Single-residue variants of a minibinder against a Streptomyces recombinase-domain protein

The binder covers a surface made of two loops, the helices that follow them and a neighbouring strand residue. This surface belongs to a resolvase/invertase-type recombinase catalytic domain-containing protein from Streptomyces. All structures and binding effects described here are computed predictions, and none is an experimental measurement.

Target sequence: MNSRTEAPHIAYGYLRVLSEAAERAAYAQERDMKCFAEGHGLQLVAVYHEFVCGALDAFDELIESLRYTGARQVLVPSLRHFGESGPLRHALLDRLEFGVEARVHALDELVVGRDAATPLVIGA

Starting binder, 81 residues: SREEREVRERLREVKRLLEELERRNRENPDEDIEEFIREVKAFIQYSEQALEDYKRTGILPAKGIISYFDVIIELYNRLLG

One part of the target site runs from V52 to D60, and the other from G83 to R95, with R16 alongside. Each mutant carries one change to the incumbent, meaning the best design so far. The first incumbent is the starting binder, which cannot be placed on the target with confidence.

1. Changing E to Y at position 39, in binder helix 2, is predicted to hurt binding. An aromatic ring replaces a negative charge, but neither design has a reliable placement, so no contact can be blamed. E39 stays.

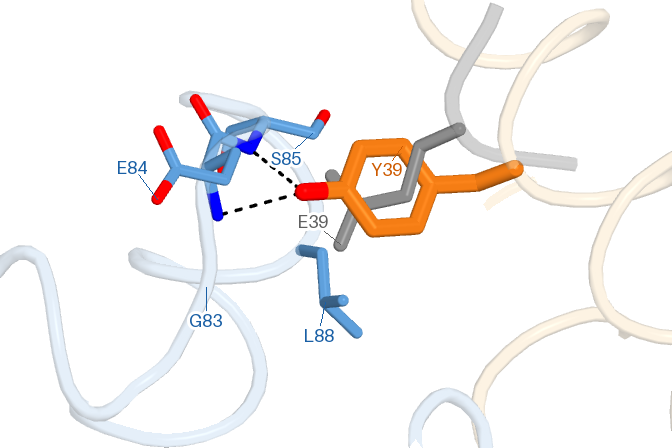
E to Y at position 39, with the old side chain in gray, the new one in orange, and target G83, E84, S85 and L88 in blue. Only one of the repeated predictions is pictured each time, with dashes for its possible hydrogen bonds; the text follows the consensus of the predictions, so the two can differ.

2. The V to A substitution at position 71, in binder helix 3, reduces modelled affinity. Alanine offers less nonpolar surface for burial, which may matter, although the binding geometry is uncertain both before and after. The starting binder remains the incumbent.

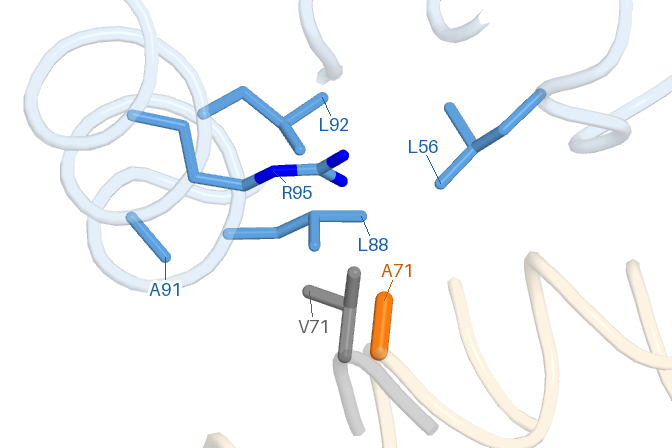
V to A at position 71, with target L56, L88, A91, L92 and R95.

3. For the mutant with L to V at position 75, in helix 3, the predicted strength of binding grows greatly. The binder now takes a defined position, with its V75 resting against target P87. A compact nonpolar side chain plausibly suits the proline ring, but without a reliable structure for L75, the disadvantage of leucine is unexplained. This mutant becomes the incumbent.

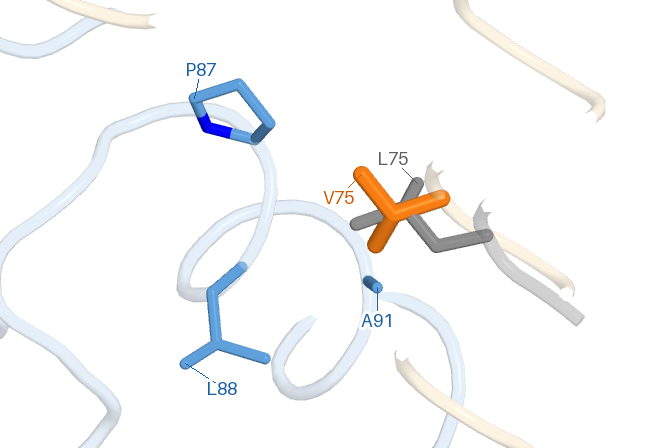
L to V at position 75, with target P87, L88 and A91.

4. With F to Y at position 69, in helix 3, computed binding seems about level with the incumbent. Neither ring makes a lasting contact with the target, so the added hydroxyl presumably has no partner there. F69 is retained.

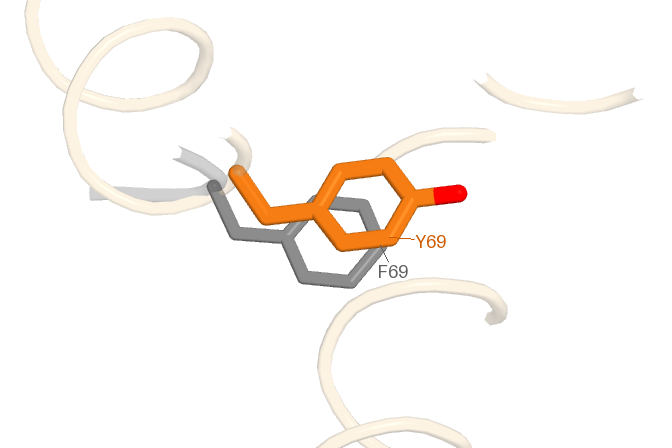
F to Y at position 69, with no target residue close enough to be drawn.

5. Changing I to V at position 72, in helix 3, is predicted to help binding. Neither residue touches the target consistently. Elsewhere, binder F36 gains contact with target P87, and binder E39 trades its packing against target S85 for packing against G83 and L88. The benefit is probably indirect, perhaps because the smaller side chain lets the helices settle differently. V72 is carried forward with V75.

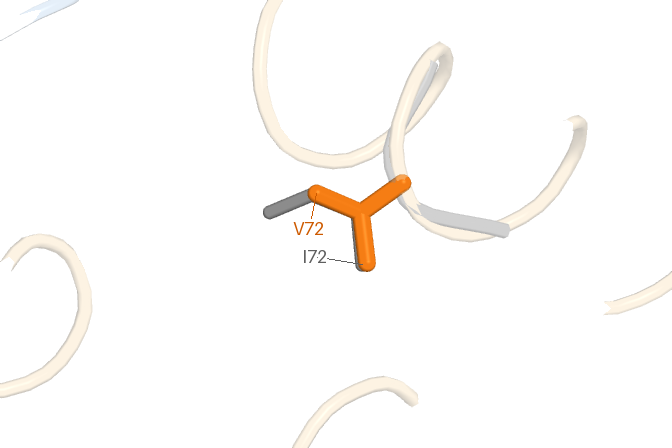
I to V at position 72, with no target residue near enough to appear.

6. The G to H substitution at position 64, in helix 3, sharply reduces predicted affinity. The glycine backbone hydrogen-bonds to target D57, whereas histidine loses that bond and lies against target V52 and A55. Binder E39, F43 and Y46 also separate from target L88, A55 and C53, respectively. The added ring appears to prevent a close backbone approach, and G64 stays.

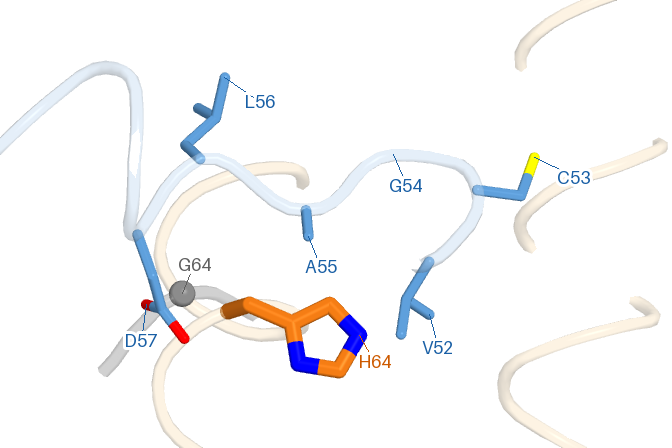
G to H at position 64, with the target segment from V52 to D57.

7. For the mutant with V to W at position 71, the modelled strength of binding shrinks greatly. In the incumbent, V71 nestles among target L56, L92 and R95; with tryptophan, the binder can no longer be placed reliably. The indole is probably too large for this site. Since alanine also fares worse, albeit in the starting binder, an intermediate size seems preferred. V71 is kept.

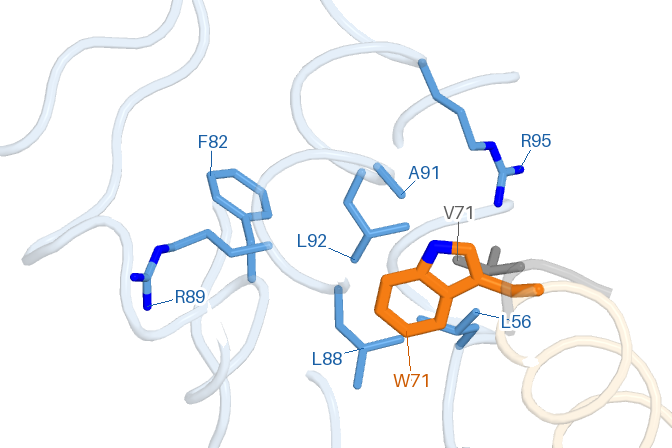
V to W at position 71, with target L56, F82, L88, R89, A91, L92 and R95.

8. With E to R at position 39, computed binding seems far weaker than for the incumbent. E39 lies against target G83, E84 and L88, and hydrogen-bonds to the backbone of E84 and S85 and to the S85 side chain. Arginine keeps only a packing contact with E84, while binder Y46 loses target C53 and binder V71 loses target R95. A carboxylate can accept hydrogen bonds from backbone amides and arginine's guanidinium cannot, which likely explains the loss. E39 is retained.

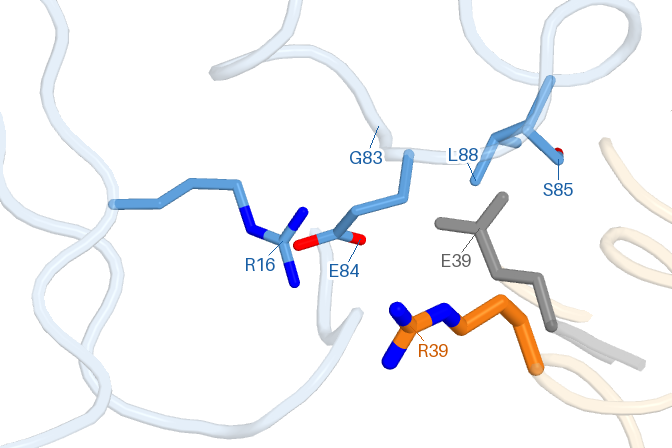
E to R at position 39, with target R16, G83, E84, S85 and L88.

9. Changing D to E at position 32, in helix 2, is predicted neither to help nor to hurt binding appreciably. Aspartate sits against target P87, while the longer glutamate only grazes S85 and P87. The charge is conserved, and the extra length appears to be tolerated. The incumbent keeps D32.

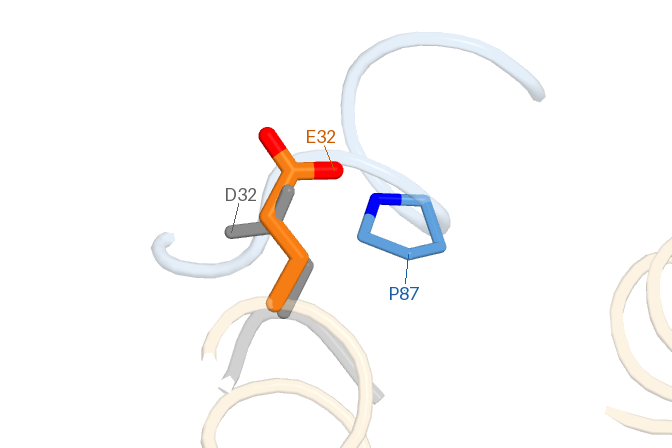
D to E at position 32, with target P87.

10. The E to L substitution at position 35, in helix 2, is roughly neutral for modelled affinity. Glutamate contacts target S85, leucine reaches both E84 and S85, and binder D32 gains a hydrogen bond to the backbone of target G86. These additions bring no clear advantage, possibly because leucine gains little against a polar loop. The change is not adopted.

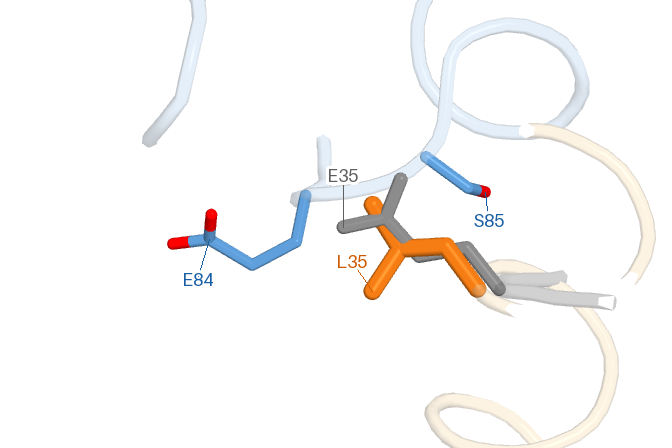
E to L at position 35, with target E84 and S85.

11. For the mutant with Y to F at position 68, in helix 3, the predicted strength of binding persists. Tyrosine contacts target L56, and phenylalanine contacts G54, L56 and L88. Meanwhile, the packing of binder E39 shifts from target G83 and L88 to S85, and binder Y46 leaves target C53. The hydroxyl seems dispensable on this nonpolar patch, but its removal offers no net gain, so Y68 stays.

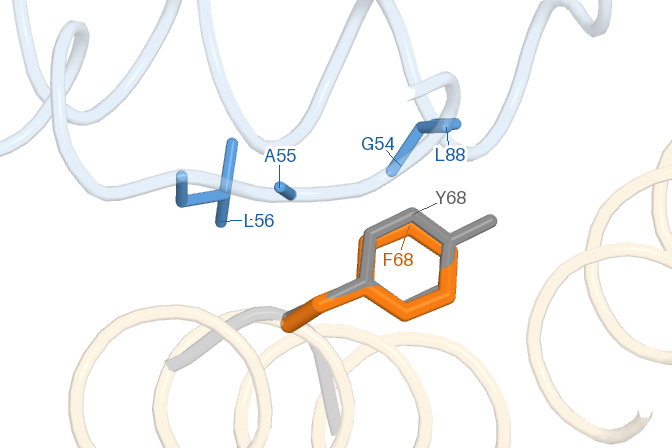
Y to F at position 68, with target G54, A55, L56 and L88.

12. With G to Y at position 64, modelled binding seems much weaker than for the incumbent. The glycine design has its backbone hydrogen bond to target D57, whereas the mutant has no dependable docking geometry. As with histidine, a bulky ring probably cannot fit where the two chains come so close. The change is discarded.

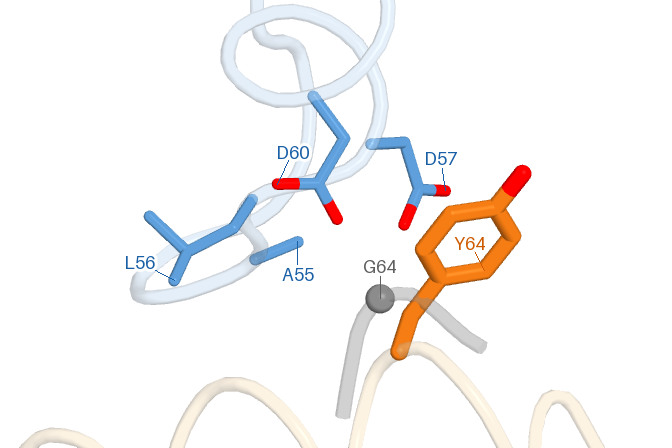
G to Y at position 64, with target A55, L56, D57 and D60.

13. Changing V to W at position 75 makes little difference to predicted binding. Both side chains lean on target P87. Binder F36 gains contact with target S85, and binder D32 loses contact with P87. There is evidently room for a large ring, so size alone is unlikely to explain the earlier advantage of valine over leucine. V75 remains.

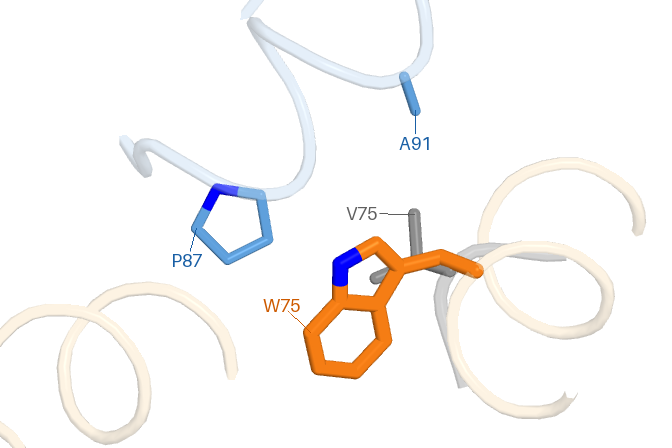
V to W at position 75, with target P87 and A91.

14. The G to A substitution at position 64 strongly reduces computed affinity. Alanine merely brushes target L56 and D57, and the backbone hydrogen bond to D57 disappears. Binder Y46 also loses target C53, and binder S67 loses target L56. Even a methyl group seems too much here, which agrees with the histidine and tyrosine mutants. G64 is kept.

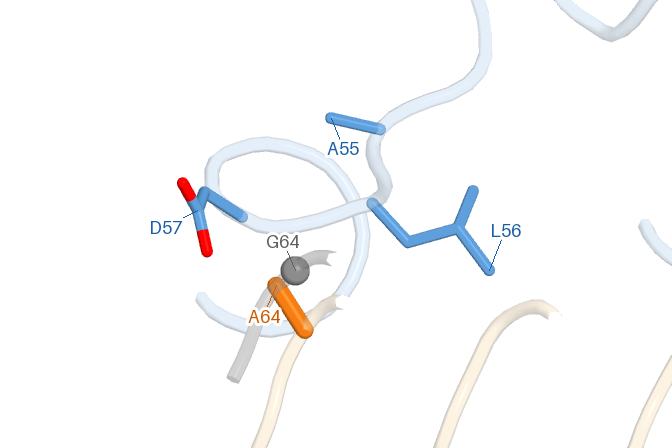
G to A at position 64, with target A55, L56 and D57.

15. For the mutant with F to N at position 36, in helix 2, the expected strength of binding holds about steady. Phenylalanine lies against target P87 and L88, while asparagine contacts S85 and P87 and hydrogen-bonds to S85. Binder D32 and V71 lose target P87 and R95, respectively, and the salt bridge from binder R78 to target D94 opens. The new polar contact may offset these losses. The incumbent keeps F36.

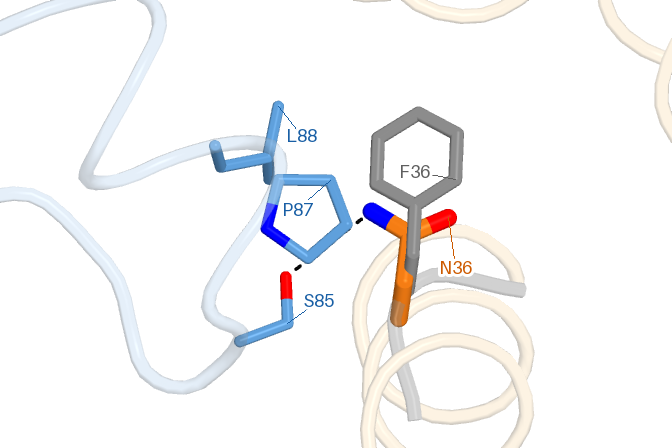
F to N at position 36, with target S85, P87 and L88.

16. With F to S at position 43, in helix 2, predicted binding seems stronger than for the incumbent. Phenylalanine rests on target A55, whereas serine only skims C53 and G54. Binder A42 now meets target C53, binder Y46 moves from C53 to G54, and binder D32 hydrogen-bonds to the backbone of target G86. Binder F36 and E39 give up target P87 and L88, respectively. Removing the ring may let helix 2 sit more favorably along the target loop. S43 is carried forward.

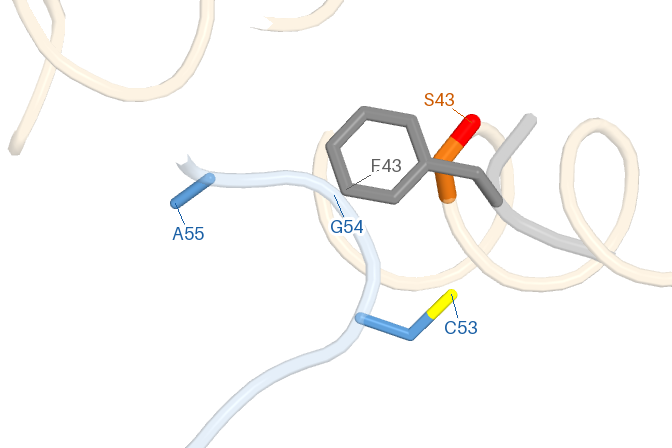
F to S at position 43, with target C53, G54 and A55.

The best design overall combines L to V at position 75, I to V at position 72 and F to S at position 43. It is predicted to bind far better than the starting binder, and its interface is modelled with confidence.

Final binder: SREEREVRERLREVKRLLEELERRNRENPDEDIEEFIREVKASIQYSEQALEDYKRTGILPAKGIISYFDVVIEVYNRLLG

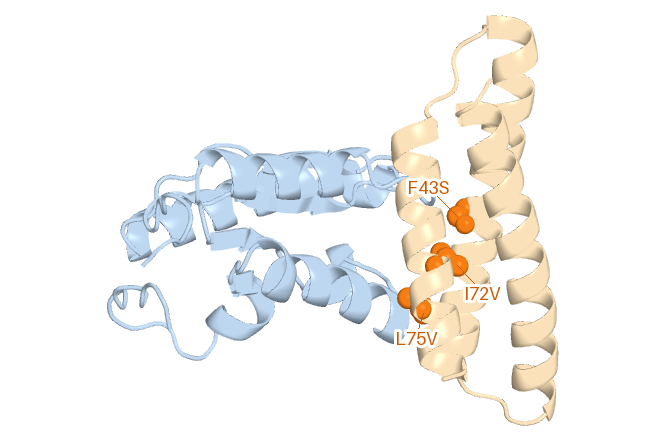
The final complex, with the target in pale blue, the binder in pale orange and the side chains that differ from the start as orange spheres.

Against this target, the predictions favor a helix 3 that approaches closely and covers the nonpolar residues. Binder position 64 needs glycine, whose backbone hydrogen-bonds to target D57 and to the backbone of L56. Position 71 favors a modest nonpolar side chain, with valine fitting among target L56, L92 and R95. Either tyrosine or phenylalanine serves at position 68, over target L56 and L88, and either valine or tryptophan serves at position 75, against target P87. Polar contacts flank this patch: binder S67 hydrogen-bonds to target D60, and binder E74 and R78 form salt bridges with target R95 and D94, although no mutant varies these binder residues.

On helix 2, the predictions favor glutamate at position 39, where it hydrogen-bonds to the target loop at E84 and S85 and forms a salt bridge with target R16. Serine is preferred to phenylalanine at position 43, with binder A42 and Y46 covering target V52 to G54. Positions 32, 36 and 35 tolerate the alternatives examined, even though binder E35 lies near the like charge of target E84. Away from direct contact, valine is preferred to isoleucine at position 72. The choices to avoid, by these predictions, are a side chain at position 64, alanine or tryptophan at 71, tyrosine or arginine at 39, and leucine at 75.